# Designing a nanobody against a nuclear transport factor 2 family protein

The target is a nuclear transport factor 2 family protein from Pseudomonadota.

Target sequence: MTTTSSSPALQTVERFLEHIFRGETAQAMALVAPQAAFVGARAEGHPRIAFQGRFTGPEGAQRFFTAFGEALEPGEFEITGRFGEGEHAALYGRLRHRSRATGRDFASDWALVCRVRDGQLHFYHFYEDTAALEVALGVAPEAAIAA

Starting nanobody, numbered sequentially along its chain: QVQLQESGGGLVQPGGSLRLSCAASGFTFSRSIMYWVRQAPEKGLEWVSTIFPSGRTIYYKDSVKGRFTVSRDNAKNTLYLQMNSLKPEDAAQYYCAKRKSKSFVGDVDDEDFIYRGQGTQVTVSS

Co-folded model of the target and the binder:
Amino acid sequence: MTTTSSSPALQTVERFLEHIFRGETAQAMALVAPQAAFVGARAEGHPRIAFQGRFTGPEGAQRFFTAFGEALEPGEFEITGRFGEGEHAALYGRLRHRSRATGRDFASDWALVCRVRDGQLHFYHFYEDTAALEVALGVAPEAAIAA
Amino acid sequence: QVQLQESGGGLVQPGGSLRLSCAASGFTFSRSIMYWVRQAPEKGLEWVSTIFPSGRTIYYKDSVKGRFTVSRDNAKNTLYLQMNSLKPEDAAQYYCAKRKSKSFVGDVDDEDFIYRGQGTQVTVSS
């Protein structure tokens, strides 16, 4: 009888992503709690990848996506699995973007882990293949590129 | 420079159909997320649909789901909107659109954040 498709946390994250995909940025940001943490891959960030690290609240989330769009031309983004339990939601899939700096494709599996309370995002951590991203952006160490 | 040119609009009766086309040039169409937006007289731009580069992932405004179908032909750099079961509220100038390259977090219903063409008029007479 119980199904994971009824998760309120997952539904909130799905609404957020649909707003992003629909180009409804203001409505997406309205689902972001004032002190929400948005994390791009590594919490410590990367000195040359502006969308990695931690971003706070709706304004931080907007900076996160702005920095993403400045570095990558958004392309294919598929959700291949998703689930929620309590306050938590996770989604995963595959993506393919193009690096604006190098013209290279960036293809990666991805995962998204979120925490939701009162219909708002409080935590949003996007994971992807950071080694492949660094190569695609042209910011990898020489040894990693040669490998 | 991005160029978009819409065509295929016209006058139809309620319940009728139209197929809009959008010819694209000046960017790599096959790698771009594309949008349809529309504007009724004295109204702002309104998002209608989003289509991802492969054409496999598509999102529609709720009021057009099941009636409108977006498609793309990446070999011809052309975006399409098949509109069926047209209603008076669908009457508008229709535009295909692409986000400006650095404005991922700009609304597509705000013309400051998109490239669009001159549009094509859809009129639904009752």
């Amino acid at each position: 009888m119980t199904t994971t498709s009824s998760s309120p946390a997952l539904q909130t994250v799905e609404r957020f992503l649909e707003h992003i995909f629909r180009g409804e940025t203001a409505q997406a940001m309205a689902l972001v709690a004032p002190q929400a943490a948005f994390v791009g891959a590594r919490a410590e960030g990367h000195p040359r990848i502006a969308f990695q690290g931690r971003f706070t609240g709706p304004e931080g989330a907007q900076r996160f996506f702005t920095a993403f769009g400045e570095a990558l031309e958004p392309g294919e983004f598929e959700i291949t699995g998703r689930f929620g339990e309590g306050e938590h939601a996770a989604l995963y899939g595959r993506l393919r973007h193009r690096s604006r700096a190098t013209g290279r494709d960036f293809a990666s599996d991805w995962a998204l882990v979120c925490r939701v309370r009162d219909g708002q995002l409080h935590f949003y951590h996007f994971y992807e293949d950071t080694a492949a991203l660094e190569v695609a952006l042209g910011v990898a160490p020489e040894a990693a590129i040669a490998a | 420079q991005v160029q978009l040119q819409e065509s295929g609009g016209g006058l139809v009766q309620p319940g009728g159909s139209l197929r809009l086309s959008c010819a694209a040039s000046g960017f790599t169409f096959s790698r771009s997320i594309m949008y349809w937006v529309r504007q009724a007289p004295e109204k702002g731009l309104e998002w209608v649909s989003t289509i991802f580069p492969s054409g496999r992932t598509i999102y529609y405004k709720d009021s057009v789901k099941g009636r409108f179908t977006v498609s793309r032909d990446n070999a011809k750099n052309t975006l399409y909107l098949q509109m069926n079961s047209l209603k008076p509220e669908d009457a508008a100038q229709y535009y295909c659109a692409k986000r400006k390259s650095k404005s991922f977090v700009g609304d597509v219903d705000d013309e400051d954040f998109i490239y669009r063409g001159q549009g094509t008029q859809v009129t639904v007479s009752s």

All structures and binding outcomes here are computed predictions, with no affinity measurements behind them.

## 1. R31H and V108E

What happens when the nanobody takes R31H in CDR1 and V108E in CDR3?

Prediction: The pair is computed to be strongly unfavorable, and the starting design stays. No reliable complex emerges. Originally, R31 forms a salt bridge with target D105, while V108 rests on target G23, their backbones hydrogen-bonded. Losing the bridge or adding an acid near target E24 could be responsible.

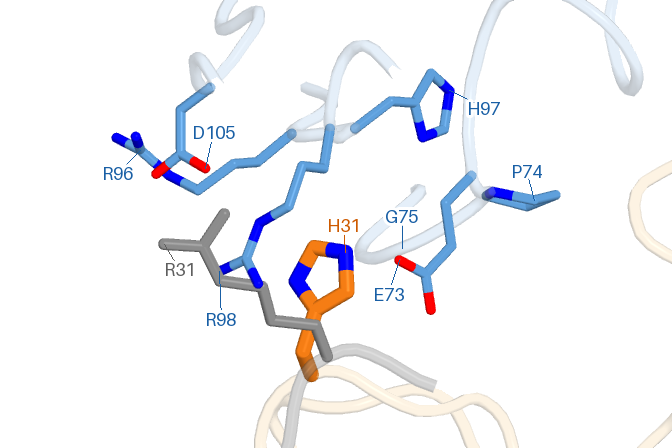
R31H near target E73, R98 and D105, with the old side chain gray, the new one orange and target residues blue. These views use one predicted model apiece and draw its polar contacts as dashes; the text counts only contacts that most of the models share.

## 2. P53E and S54P

How does CDR2 respond to P53E with S54P?

Prediction: This candidate is computed to be highly unfavorable and is dropped, its placement uncertain. Beforehand, P53 lies against target G75, and S54 hydrogen-bonds to target E76 through both backbone and side chain. Proline has neither a hydroxyl nor a backbone NH, and moving it along the loop may also alter the turn.

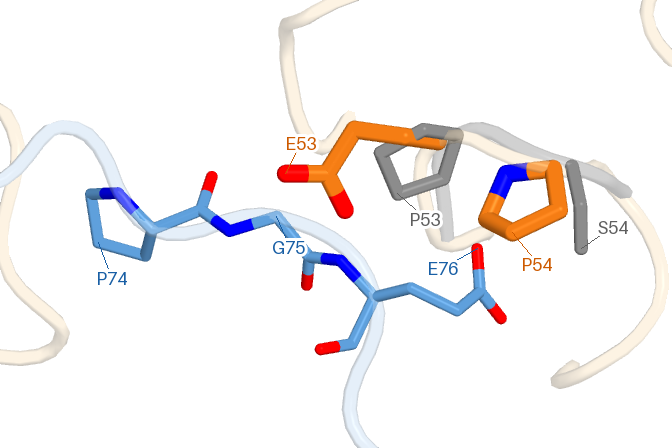
P53E and S54P, overlaid on the earlier pose, beside target P74, G75 and E76.

## 3. T50S

What does removing a methyl group from CDR2 with T50S do?

Prediction: The substitution is computed to be unfavorable, so threonine stays. Serine keeps the hydrogen bond to the backbone of target F21 but no longer packs against that residue. Elsewhere, binder F104 loses target I20, and binder R31 switches its salt bridge from target D105 to E73. The methyl may help seat the surrounding interface.

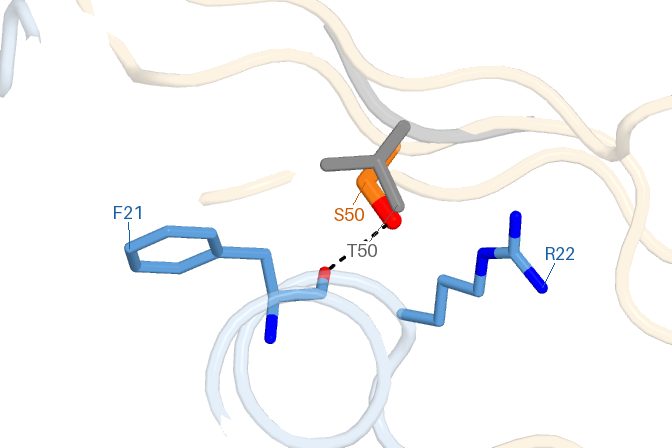
T50S beside target F21 and R22.

## 4. S101A and V105S

What follows from S101A and V105S, both in CDR3?

Prediction: Together they are computed to be strongly unfavorable, and neither is kept. A101 loses the backbone hydrogen bond to target R100. Where V105 nestles among target T25, Q62, F65 and T66, serine only grazes Q62 and T66, and the nanobody shifts. Lost nonpolar packing is a plausible cause, though the substitutions are not separated.

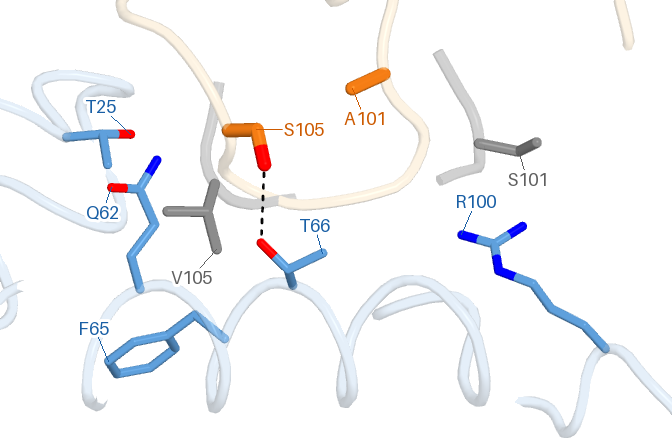
V105S and S101A with target T25, Q62, F65, T66 and R100.

## 5. T50E and V105W

How do larger side chains, T50E in CDR2 and V105W in CDR3, fare?

Prediction: The result is computed to be very unfavorable, and the candidate is set aside without a dependable structure. Glutamate brings charge to where T50 meets target F21, while tryptophan adds bulk where V105 fits between target T25 and F65. Either could disrupt the fit.

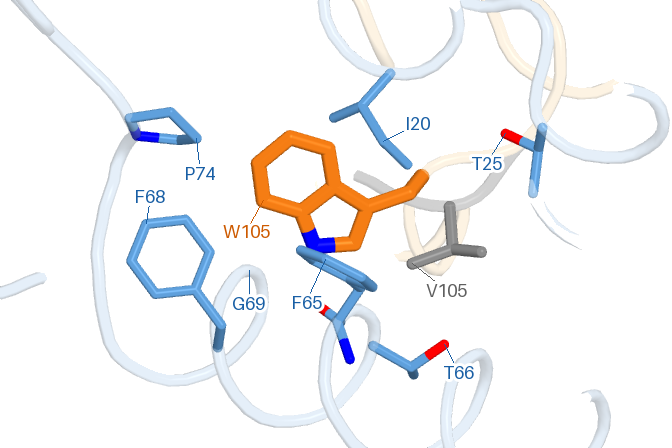
V105W, overlaid on the earlier pose, among target T25, F65, T66 and F68.

## 6. F113N

Does F113N in CDR3 make a difference?

Prediction: It is computed to be about neutral and is not adopted here. Neither side chain contacts the target steadily. Elsewhere, binder R56 gains a salt bridge to target E76, while binder R31 loses its bridge to target D105 and binder S54 its backbone hydrogen bond to E76. These indirect changes may offset each other.

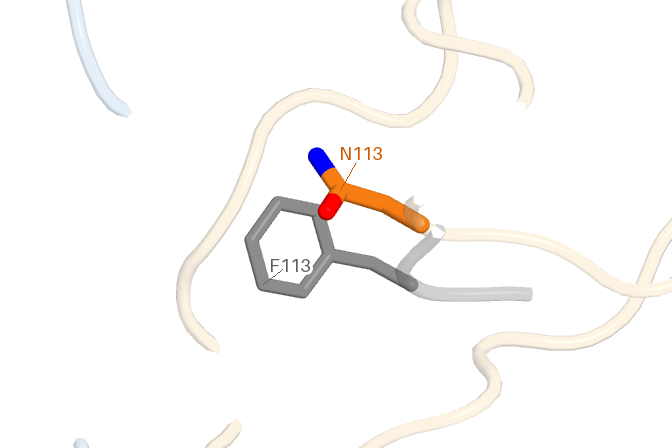
F113N, with no target residue close enough to draw.

## 7. V108T

What comes of placing a hydroxyl in CDR3 through V108T?

Prediction: Little change is computed, and valine remains. Threonine preserves the backbone pairing with target G23 and adds a hydrogen bond to the backbone of target R22. However, it stops packing against G23, and binder V105 loses target T25. The polar gain seems to balance the lost packing.

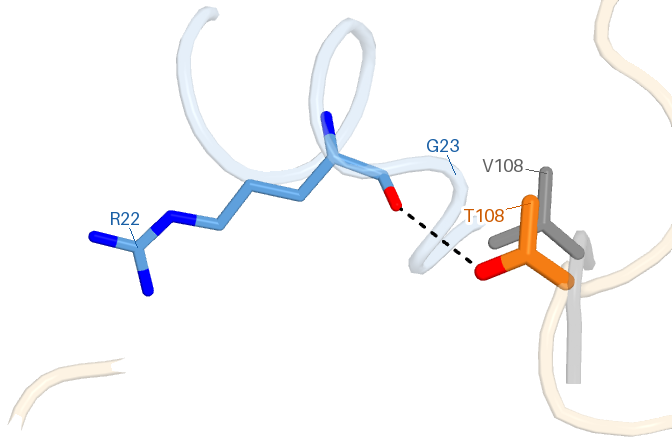
V108T beside target R22 and G23.

## 8. R56N and S101M

What if R56N in CDR2 accompanies S101M in CDR3?

Prediction: The combination is computed to be strongly unfavorable and is discarded. In the best design so far, R56 brushes target E76 and E78, and the S101 backbone hydrogen-bonds to target R100. Removing positive charge near those acids, or crowding CDR3, might matter, but the new complex is too uncertain to tell.

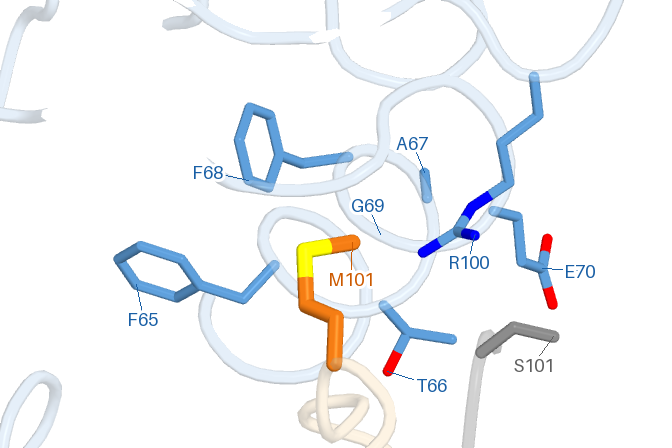
S101M, overlaid on the earlier pose, near target G69, E70 and R100.

## 9. F104G and V105I

How does CDR3 take the neighboring substitutions F104G and V105I?

Prediction: They are computed to be unfavorable and go no further. F104 fills a hydrophobic patch formed by target I20, F65, F68 and P74, which glycine leaves vacant. I105, although larger than valine, only skims target T25, Q62 and F65. Poorer packing across these positions probably explains the decline.

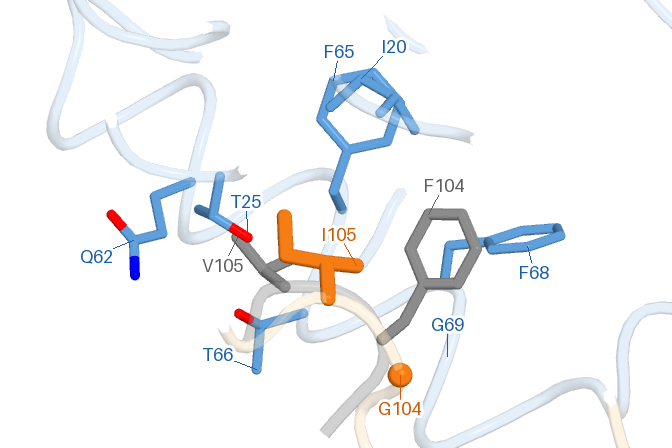
F104G and V105I with target I20, T25, Q62, F65 and F68.

## 10. R31N and V108L

Where does R31N in CDR1, paired with V108L in CDR3, lead?

Prediction: This pair is computed to be highly unfavorable and is not retained. No trustworthy binding arrangement appears. Asparagine cannot reproduce arginine's salt bridge to target D105, and leucine may disturb the close backbone approach to target G23. Their separate effects are unknown.

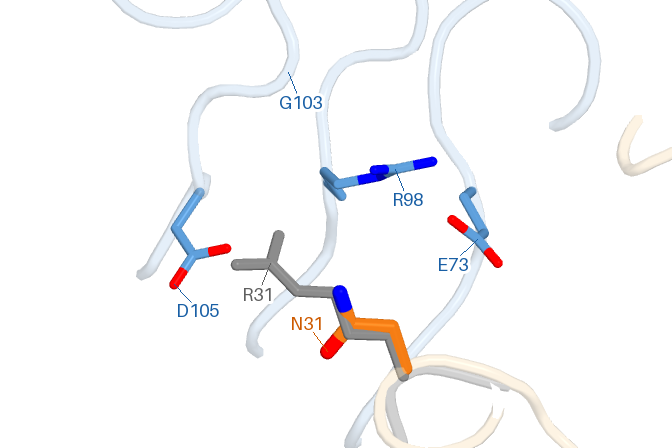
R31N, overlaid on the earlier pose, near target E73, R98 and D105.

## 11. T57N and F104L

What is the effect of T57N in CDR2 with F104L in CDR3?

Prediction: The candidate is computed to be favorable and becomes the best design so far. T57 hardly reaches target E76 and F77, whereas N57 hydrogen-bonds to the F77 backbone. L104 loses target F65 but still covers I20, F68 and P74. Binder R56 also gains a salt bridge to target E76. An amide plausibly suits the target strand while leucine preserves hydrophobic cover, but neither substitution can be credited alone.

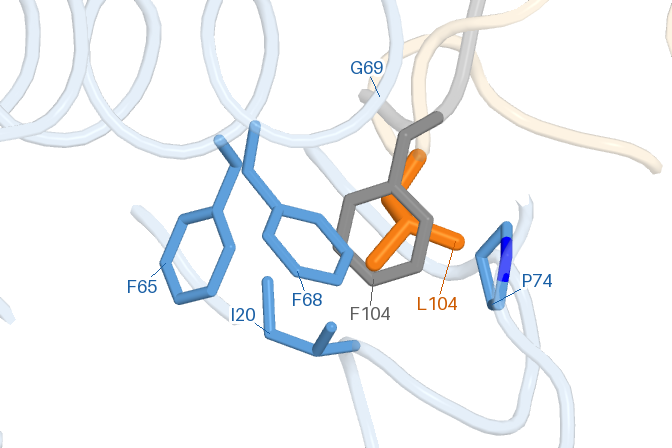
F104L among target I20, F65, F68 and P74.

## 12. F113N

With N57 and L104 in the nanobody, what does F113N do?

Prediction: In this setting it is computed to be favorable, and it is carried forward. Position 113 still has no stable target contact, so direct interactions do not explain the gain. Binder S103 adds a hydrogen bond to target T66, and binder P53 meets target P74, suggesting an indirect adjustment of the loops.

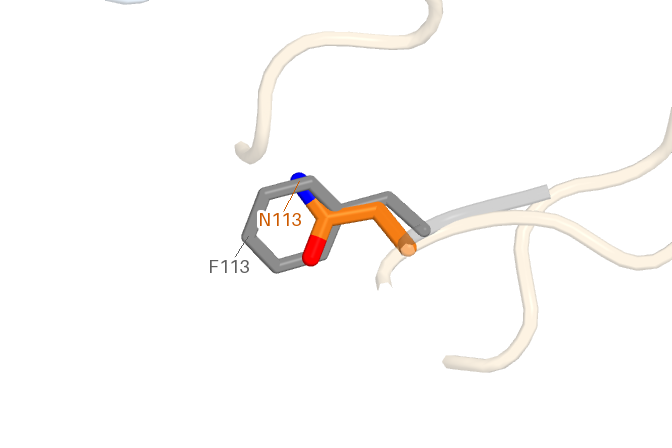
F113N, with no target residue within drawing distance.

## 13. T50Q and S54R

What happens when CDR2 receives T50Q and S54R?

Prediction: These substitutions are computed to be very unfavorable, leaving the best design so far unchanged. Beforehand, T50 hydrogen-bonds to the backbone of target F21, and S54 sits against target E76. Afterward, the nanobody cannot be placed reliably. Longer side chains may crowd these sites, despite arginine's possible attraction to E76.

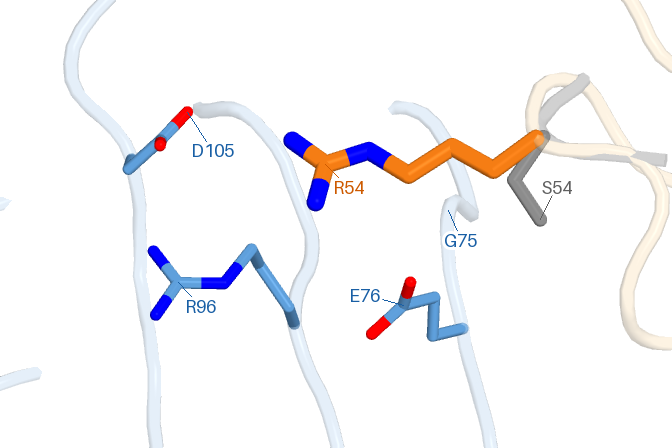
S54R near target G75, E76, R96 and D105.

## 14. L104M and V108T

How does L104M combine with V108T in CDR3?

Prediction: The outcome is computed to be unfavorable, so neither is adopted. L104 now contacts target F65, F68 and P74, and methionine trades F65 for target F21. T108 retains the backbone bond to target G23 but loses valine's packing. Since V108T alone is neutral in the starting design, flexible methionine is the likelier cause, although the background differs.

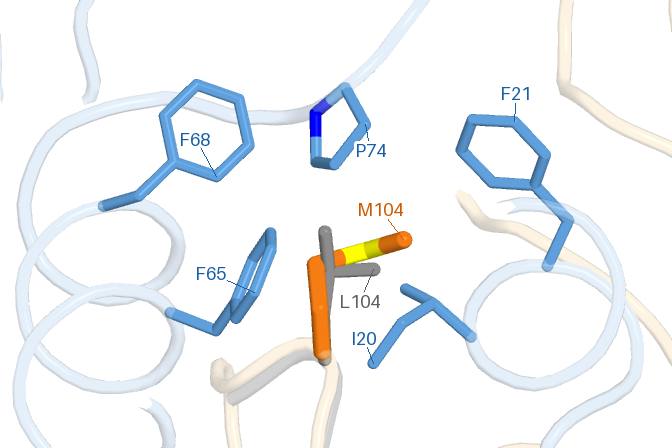
L104M among target F21, F65, F68 and P74.

## 15. S54G and D109A

What results from trimming side chains with S54G in CDR2 and D109A in CDR3?

Prediction: The pair is computed to be favorable, and both join the best design so far. G54 gives up serine's packing on target E76 and only brushes G75. Position 109 has no lasting target contact before or after, while binder K102 gains contact with target E70. The contacts offer no clear explanation; glycine may ease the turn, or losing a negative charge may suit this glutamate-rich site.

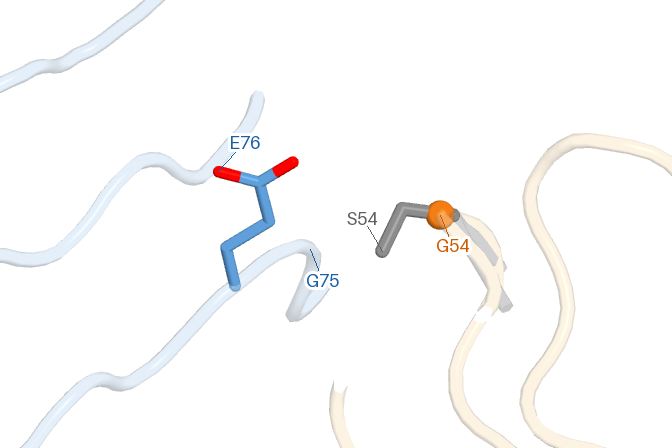
S54G beside target G75 and E76.

## 16. R31Y

What does an aromatic ring in CDR1, through R31Y, change?

Prediction: The substitution is computed to be roughly neutral, and arginine stays. Both side chains lie against target E73 and R98. Tyrosine forfeits the salt bridge to E73 but also removes a positive charge close to R98, so lost attraction and relieved repulsion may cancel.

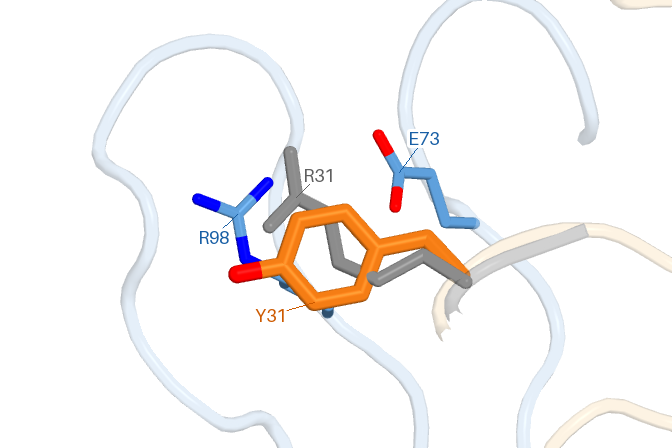
R31Y beside target E73 and R98.

## 17. N57M

How does N57M in CDR2 compare with the best design so far?

Prediction: It is computed to be about equivalent, and asparagine is retained. Methionine replaces the hydrogen bond to the target F77 backbone with packing against target F21, E76 and F77. Binder Y59 also gains contact with target E18. Nonpolar contact apparently compensates for the missing bond.

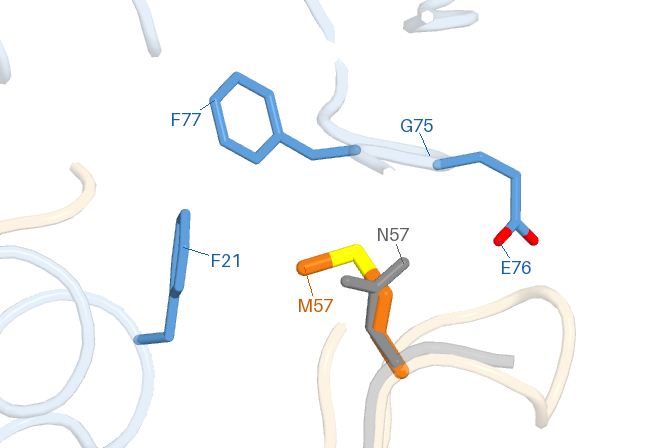
N57M with target F21, E76 and F77.

## The resulting design

Candidate 15 is the best overall. It carries S54G, T57N, F104L, D109A and F113N, and is computed to be far more favorable than the start, with a confidently predicted interface.

Final sequence: QVQLQESGGGLVQPGGSLRLSCAASGFTFSRSIMYWVRQAPEKGLEWVSTIFPGGRNIYYKDSVKGRFTVSRDNAKNTLYLQMNSLKPEDAAQYYCAKRKSKSLVGDVADEDNIYRGQGTQVTVSS

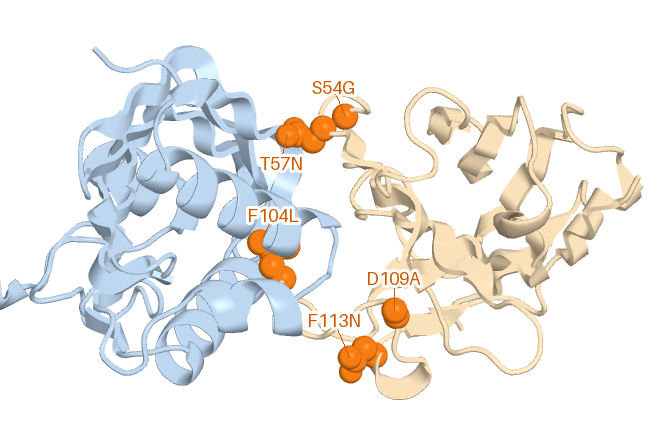
The whole final complex, with the target pale blue, the binder pale orange and side chains that differ from the start as orange spheres.

## What does this target want from a binder?

The predictions favor moderately sized hydrophobic side chains in CDR3: leucine at 104 against target F65, F68 and P74, and valine at 105 against target T25, Q62 and F65. Hydrogen bonds flank them, from binder S103 to target T66 and from binder residues 106 to 108 to target G23, T25 and A26.

In CDR2, they favor threonine at 50, with binder F52 and Y59 resting on target F21 and binder R56 pairing with target E76. Position 57 can meet target F77 with either asparagine or methionine, and CDR1 position 31 accepts arginine or tyrosine. Changes with little direct contact also count: G54 with A109 is favored, as is N113 once N57 and L104 are present.

The predictions disfavor serine at binder position 50. They also disfavor candidates that lengthen that side chain, put proline or arginine at 54, glycine or methionine at 104, serine or tryptophan at 105, or glutamate or leucine at 108, or that replace S101. Those warnings come from paired substitutions, so the blame on any one residue remains uncertain.